A histidine paired with a neighbouring phenylalanine on a short helix marks the binding site on FliW, a flagellar assembly factor from Bacillaceae. A 91-residue helical minibinder was placed against this site and then varied. All structures and effects on binding described here came from computer prediction, not from experiment.

Target sequence: MRIQTKYLGEVDSNEELVINFFSGLPGFTNESKFMLLDLPGNPVFQILQSIITPDIAFVLTNPYHFHQDYAFELDSTVNESLKITNEKDVTVFSIVTLKDPFENSTLNLKAPIIINPTSKLGKQYILNVDNYLTKTSITQVKSSVVRGV

Starting binder sequence: MEEEEEGRRREGDPEVIRRRRKIQLAGLQFLKLQAKMRGSLEEARETIKVAERLLEEVEGEESEEGRKTRELLRRILEELRRLERELERRQ

Backbone model:
């Protein structure tokens, strides 16, 4: 299948790679089908691209690159809706808001993107805890956090 | 045939290229930050390779954006090579 993308132009890809967000994303409830695209030469960022609307794309990253103690529990409702049965069924991303300069960029740690790569289902899940922010500095390192521990 | 040529124009669309480059540069800056924070020689060396490939892509560009991109990439490379030497001394 051929899709038009925001960052990579026209991409010829496999329909099996489509991820269904049946509830859409907050603010984009009419967008239910996305594709996860790699950025050539840079494995740090991935693109969650609408297969219908070229200008609808989100920059994703693994939040543990920035916040190694990032942790939360998925409730049974999310596990059921995404058909999660074991740890291999869970991939976690944070949406990145890129700024100029780069140091002003932020991560949405309060509302991660959860994808089950086996079932090809995804959801933006809003955490019920208050210790994570929607705009967390990409360069923030807590002075009390010991590196590598 | 004309659709294929328009398809190539879309793939070489200046705006798409500009958007892609922005994301690639942001990814490079993230890799640099990560290598510094973790003190990883392997990550620093991998990041140097990414920066060198990007610099090669923009080397012949005469635009103001091309010049700014090369300047940024050379600065990033200088920082990374400095980091690489420092980390080699720790090994």
């Amino acid at each position: 299948m051929r899709i038009q993308t925001k960052y990579l132009g026209e991409v010829d890809s496999n329909e099996e790679l489509v991820i269904n967000f049946f509830s859409g994303l907050p603010g984009f409830t009419n967008e239910s089908k996305f594709m996860l695209l790699d950025l050539p030469g840079n494995p740090v960022f991935q693109i969650l691209q609408s297969i219908i609307t070229p200008d609808i794309a989100f920059v994703l990253t693994n939040p543990y690159h920035f916040h190694q103690d990032y942790a939360f529990e998925l409730d049974s409702t999310v596990n059921e809706s995404l058909k999660i049965t074991n740890e291999k069924d869970v991939t976690v991303f944070s949406i990145v808001t890129l700024k100029d300069p780069f140091e002003n960029s932020t991560l949405n740690l309060k509302a991660p993107i959860i994808i089950n790569p086996t079932s090809k289902l995804g959801k933006q899940y809003i955490l019920n805890v208050d210790n994570y922010l929607t705009k967390t500095s990409i360069t923030q390192v807590k002075s009390s956090v010991v590196r590598g521990v | 045939m004309e659709e294929e040529e328009e398809g190539r124009r879309r793939e070489g669309d200046p705006e798409v290229i500009r958007r892609r480059r922005k994301i690639q540069l942001a990814g490079l800056q993230f890799l640099k930050l990560q290598a510094k924070m973790r003190g990883s020689l392997e990550e620093a060396r991998e990041t140097i390779k990414v920066a060198e490939r990007l610099l090669e892509e923009v080397e012949g560009e005469e635009s103001e954006e091309g010049r700014k991109t090369r300047e940024l990439l050379r600065r990033i490379l200088e920082e990374l090579r400095r980091l690489e030497r420092e980390l080699e001394r720790r090994q």

The binder's second helix formed the starting interface. Its Val16, Arg19 and Ile23 gathered around target Tyr7, its Ala26 and Gln29 met target Phe102, and its Phe30 and Gln34 reached the target pair, His65 and Phe66. Each design was made from, and compared with, the best binder so far, called the parent sequence.

## Design 1: positions 19 and 26

With Arg19Lys/Ala26Thr, the modelled interface deteriorated. Binder Arg19 had rested against target Lys6 and Tyr7, and Ala26 against target Leu98 and Phe102. Lysine lacks arginine's flat guanidinium group, and branched threonine needs more room than alanine. Either could have mattered, but no reliable binding pose emerged to distinguish them.

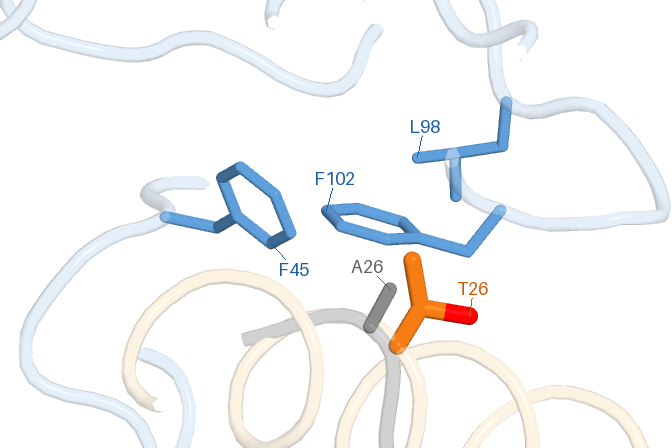
Ala26Thr near Phe45, Leu98 and Phe102, with the old side chain gray, the new one orange and target residues blue. Dashes in these pictures mark polar contacts in a single prediction; the text follows the consensus of the predictions, so the two can differ.

## Design 2: positions 10, 30 and 31

Arg10Glu/Phe30Asn/Leu31Ile caused the modelled interface to deteriorate severely, leaving the binder's placement uncertain. Binder Arg10, in a loop, had no consistent partner, whereas Leu31 had touched target Val44 and Phe30 had lain against target Val44, His65 and Phe66. Losing that aromatic ring was the most drastic alteration to the contact surface.

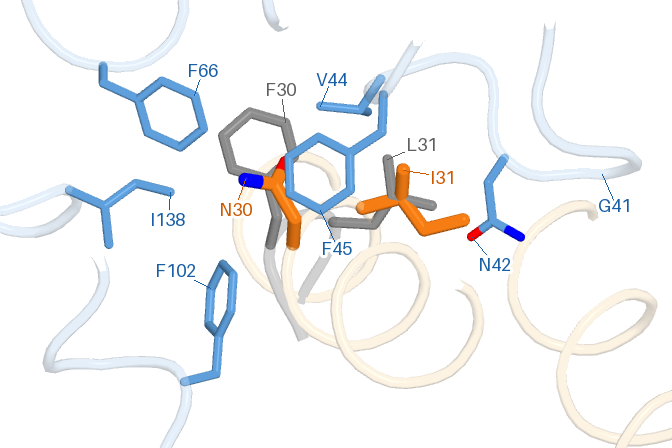
Phe30Asn/Leu31Ile with target Val44, Phe45, Phe66 and Phe102.

## Design 3: position 30

Under Phe30Asn alone, the modelled interface again deteriorated severely, with no dependable pose. This change was therefore sufficient for a loss like the preceding one. A small, polar amide presumably could not replace a ring among the largely nonpolar target side chains.

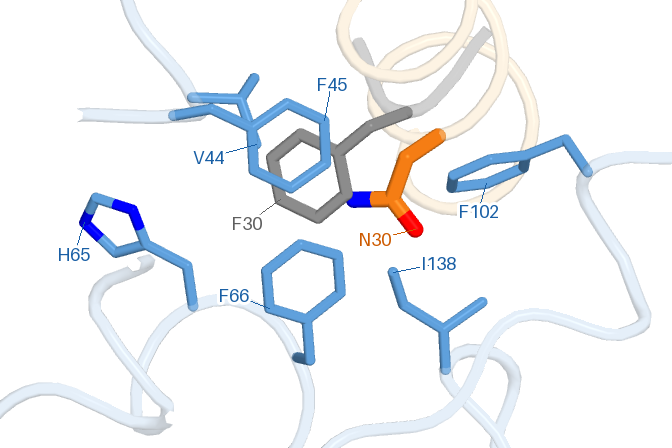
Phe30Asn with target Val44, Phe45, His65 and Phe66.

## Design 4: positions 19, 24 and 33

The modelled interface deteriorated with Arg19Gln/Gln24Arg/Leu33Trp. Glutamine removed the charge beside target Lys6 and Tyr7, arginine added one where Gln24 had grazed target Pro40 and Asn42, and tryptophan enlarged the side chain facing target Thr139. The resulting pose was too uncertain to implicate any one change.

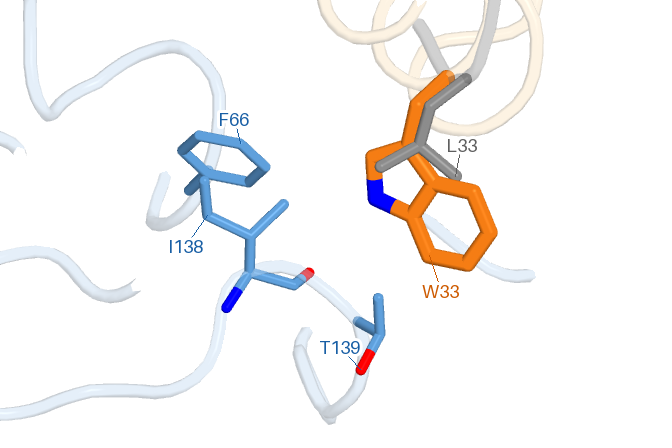
Leu33Trp with target Phe66, Ile138 and Thr139.

## Design 5: positions 27 and 82

Gly27Ser/Arg82Lys left the modelled interface about as good as before. Binder Gly27 had only brushed target Asn42 and Phe45; serine hydrogen-bonded to the former and touched the latter, while binder Met37 lost contact with target Val141. Position 82, in the fourth helix, had no regular partner either way. A new hydrogen bond thus brought no net gain.

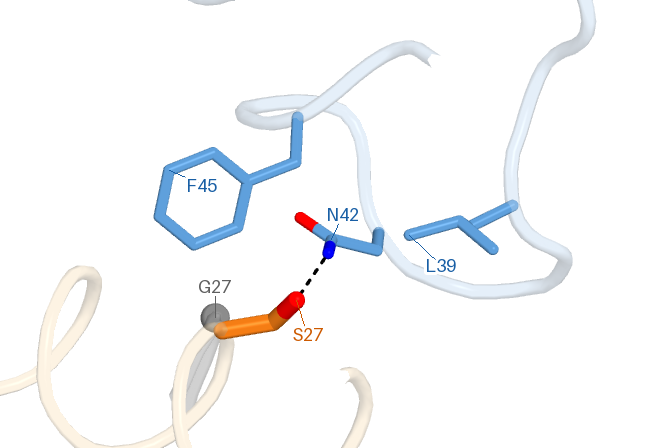
Gly27Ser with target Leu39, Asn42 and Phe45.

## Design 6: positions 29 and 53

After Gln29Glu/Arg53Gln, the modelled interface held steady. Glutamate leaned on target Phe102 as the similarly shaped glutamine had, suggesting that this contact tolerated a charge. Position 53, in the third helix, made no lasting target contact before or after.

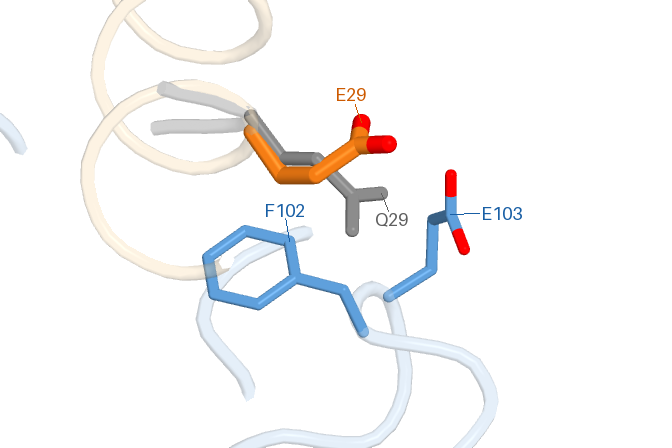
Gln29Glu with target Phe102 and Glu103.

## Design 7: positions 30, 33 and 38

Combining Phe30Asp/Leu33Phe/Arg38Tyr made the modelled interface deteriorate, and no trustworthy pose was found. Rings replaced binder Leu33, beside target Thr139, and Arg38, which had skimmed target Tyr64, His65 and Gln68. Aspartate was the likeliest cause, since burying its charge would be costly and asparagine had already fared badly there, but it was not tested alone.

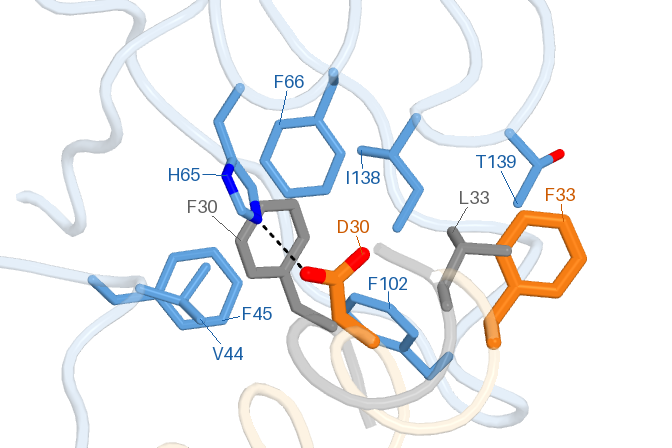
Phe30Asp/Leu33Phe with target Val44, His65, Phe66 and Thr139.

## Design 8: position 34

With Gln34Leu, the modelled interface improved greatly. Glutamine had hydrogen-bonded to target His65, whereas leucine nestled against both His65 and Phe66. Binder Arg38 now supplied a hydrogen bond to His65, and binder Ile23 gained contact with target Ile47 and Leu98. Covering the paired rings with a nonpolar side chain was apparently worth more than the original polar contact. This design became the parent sequence.

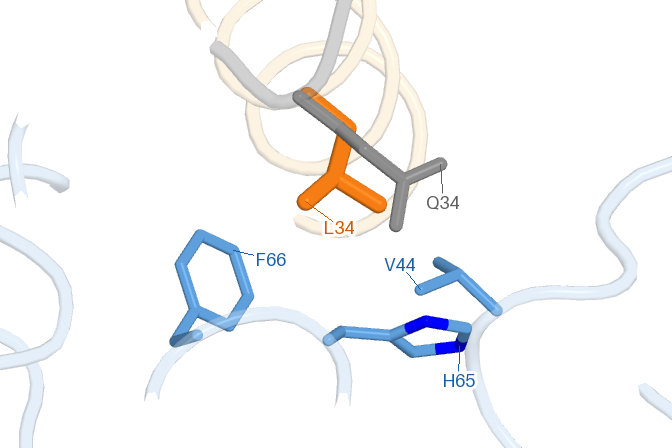
Gln34Leu with target Val44, His65 and Phe66.

## Design 9: positions 19 and 20

The modelled interface deteriorated on introducing Arg19Lys/Arg20Gln. In the parent sequence, Arg19 hydrogen-bonded to the backbone of target Lys6. Lysine lost that bond, though it stayed against target Tyr7 and formed a salt bridge with target Asp55. Gln20 kept the contacts with target Tyr7 and Leu8, but binder Val16 and Ile23 each lost packing. The salt bridge seemingly could not offset this loosening.

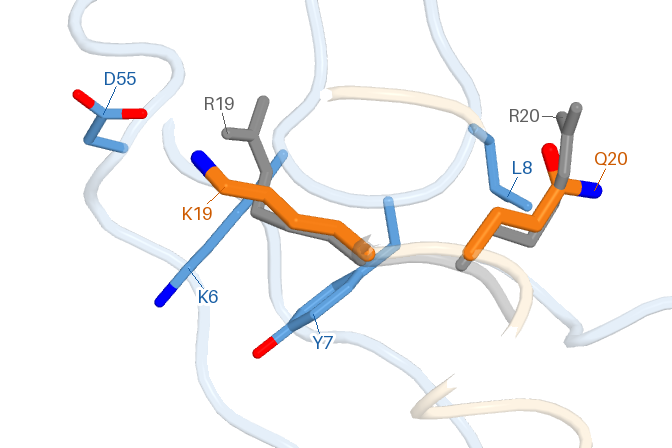
Arg19Lys/Arg20Gln with target Lys6, Tyr7, Leu8 and Asp55.

## Design 10: position 26

Ala26Leu made the modelled interface deteriorate sharply. Alanine had fitted against target Phe45, Leu98 and Phe102; with leucine, the binder adopted a different pose in which position 26 had no stable partner. The space was probably too tight for a larger residue, as the earlier design containing threonine had also suggested.

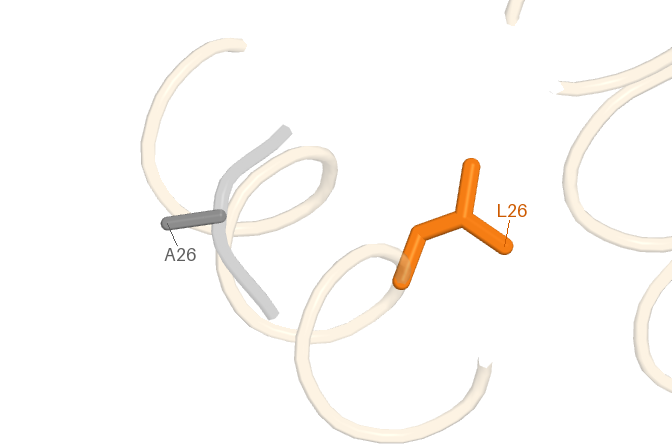
Ala26Leu, with the old binder laid onto the new pose and no target residue near enough to draw.

## Design 11: position 37

Met37Arg had little effect on the modelled interface. Arginine lay against target Phe66 as methionine had, probably using the nonpolar stem of its side chain. Binder Arg38 gained a hydrogen bond to the backbone of target His65, and binder Ile23 traded target Ile47 and Leu98 for Val59.

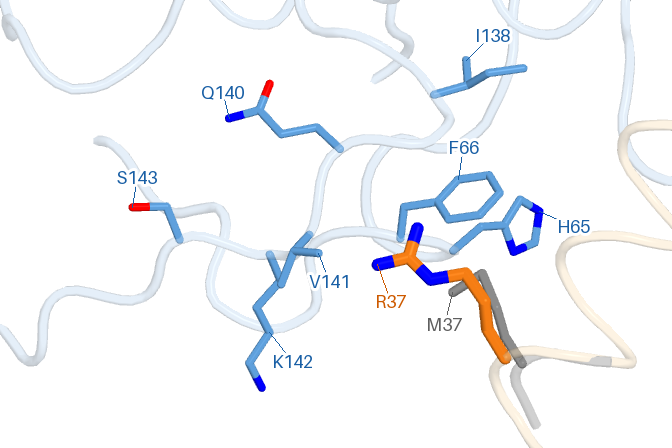
Met37Arg with target His65, Phe66 and Val141.

## Design 12: positions 20, 24 and 27

With Arg20Phe/Gln24Tyr/Gly27Tyr, the modelled interface deteriorated greatly. Phe20 kept target Leu8 but lost Tyr7, and Tyr24 exchanged target Leu39 for Pro40 and Asn42. Tyr27 spread along the target loop from Asn42 to Phe45, without glycine's backbone hydrogen bond to Asn42. The pose shifted, parting binder Leu31 from target Val44 and binder Leu34 from target His65. The added bulk may have wedged the helix out of place.

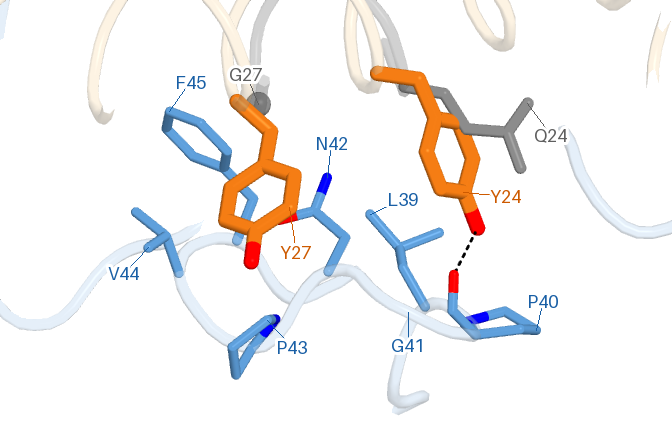
Gly27Tyr/Gln24Tyr with the target loop from Leu39 to Phe45.

## Design 13: position 30

The modelled interface was essentially unchanged by Phe30Tyr. Tyrosine preserved the contacts with target Val44, Phe45, Thr61, Phe66 and Phe102 and added His65 and Ile138. Binder Leu33 reached target Phe102, while binder Ile23 lost target Ile47. Unlike asparagine, tyrosine retained the ring, which probably explained why it was tolerated.

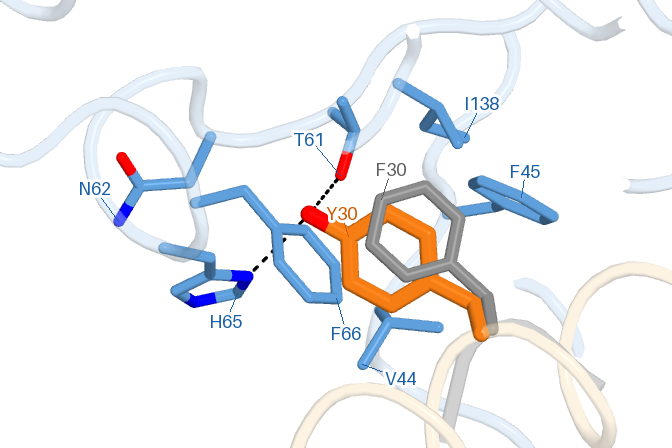
Phe30Tyr with target Val44, Phe45, Thr61, His65 and Phe66.

## Design 14: positions 30, 50 and 54

Phe30Tyr/Val50Met/Leu54Phe improved the modelled interface. Tyr30 now hydrogen-bonded to target Thr61 and His65. From the third helix, Met50 reached target Gly41 and Pro43, where the shorter valine had only grazed Gly41. Position 54 remained without a steady partner. Since tyrosine alone had been neutral, the gain appeared to require one or both accompanying changes. All three entered the parent sequence.

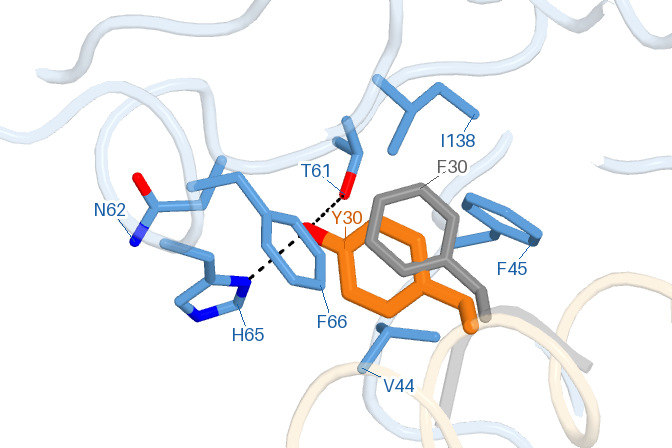
Phe30Tyr with target Thr61, Asn62, His65 and Phe66.

## Design 15: positions 24 and 29

With Gln24Met/Gln29Leu, the modelled interface improved. Met24 settled against target Gly41, whereas glutamine had lightly touched target Pro40 and Asn42, and Leu29 kept the contact with target Phe102. Binder Tyr30 added packing against target Thr61, although binder Met50 lost Gly41. Nonpolar side chains plausibly suited these surfaces better than amides, but their separate contributions were unknown. Both changes were carried forward.

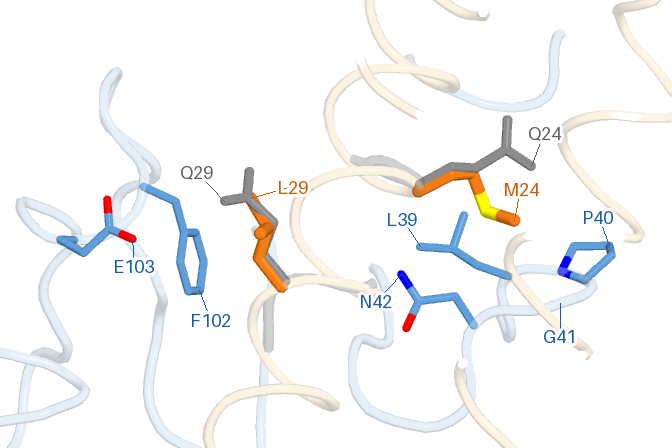
Gln24Met/Gln29Leu with target Pro40, Gly41, Asn42 and Phe102.

## Design 16: positions 8, 31 and 34

Arg8Glu/Leu31Met/Leu34Met led the modelled interface to deteriorate. Glu8, in the first helix, lost a marginal contact with target Gln4. The methionines kept the leucines' partners, target Pro43 and Val44 for position 31 and His65 and Phe66 for position 34. Binder Leu33 lost target Phe102, but other contacts formed, so the contacts offered no clear explanation.

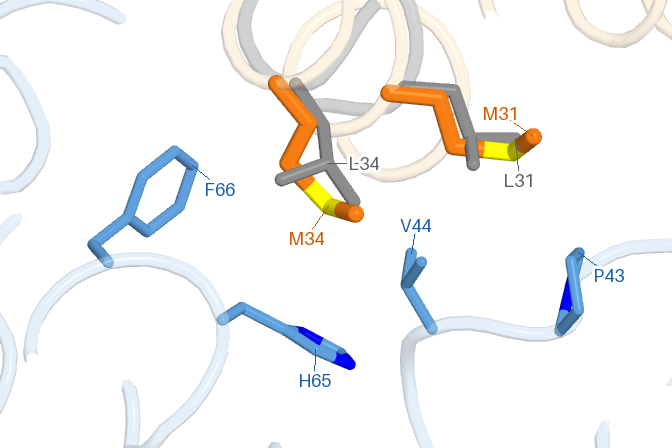
Leu34Met/Leu31Met with target Pro43, Val44, His65 and Phe66.

## Design 17: position 11

Following Glu11Gln, the modelled interface neither improved nor deteriorated appreciably. This binder loop residue lost its faint contact with target Leu8 and Gly9, while binder Arg20 gained a hydrogen bond to the backbone of target Tyr7. The charge at this peripheral position seemed to matter little.

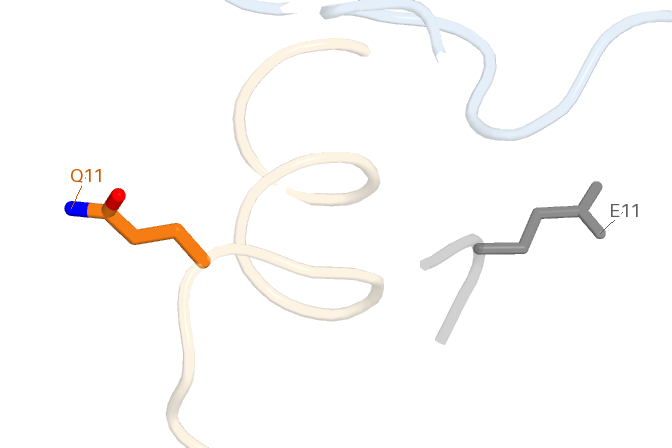
Glu11Gln, with the old binder laid onto the new pose and no target residue near enough to draw.

## The resulting binder

Design 15 was the best overall, carrying Gln24Met/Gln29Leu/Phe30Tyr/Gln34Leu/Val50Met/Leu54Phe. Its modelled interface was confidently predicted and greatly improved over the start.

Final binder sequence: MEEEEEGRRREGDPEVIRRRRKIMLAGLLYLKLLAKMRGSLEEARETIKMAERFLEEVEGEESEEGRKTRELLRRILEELRRLERELERRQ

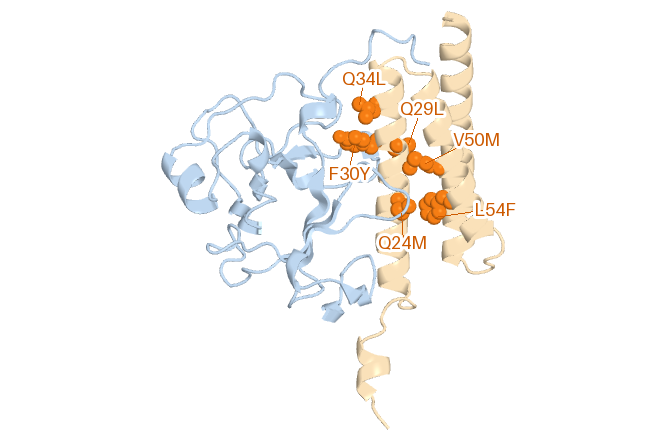
The final complex, with the target pale blue, the binder pale orange and side chains differing from the start as orange spheres.

The predictions favored a helix centred on an aromatic residue at binder position 30, among target Val44, Phe45, His65, Phe66 and Phe102, with leucine at position 34 covering His65 and Phe66. They favored a small residue at position 26 and supported keeping Val16, Arg19 and Ile23 around target Tyr7. Nonpolar residues at binder positions 24, 29 and 50, facing target Gly41, Phe102 and Pro43 respectively, were favored as parts of combined changes.

The predictions disfavored small polar or acidic residues at position 30, extra bulk at position 26, and rings introduced together at positions 20, 24 and 27. Overall, they favored close nonpolar packing that preserved the pose of the helix, rather than simply adding hydrogen bonds or larger side chains.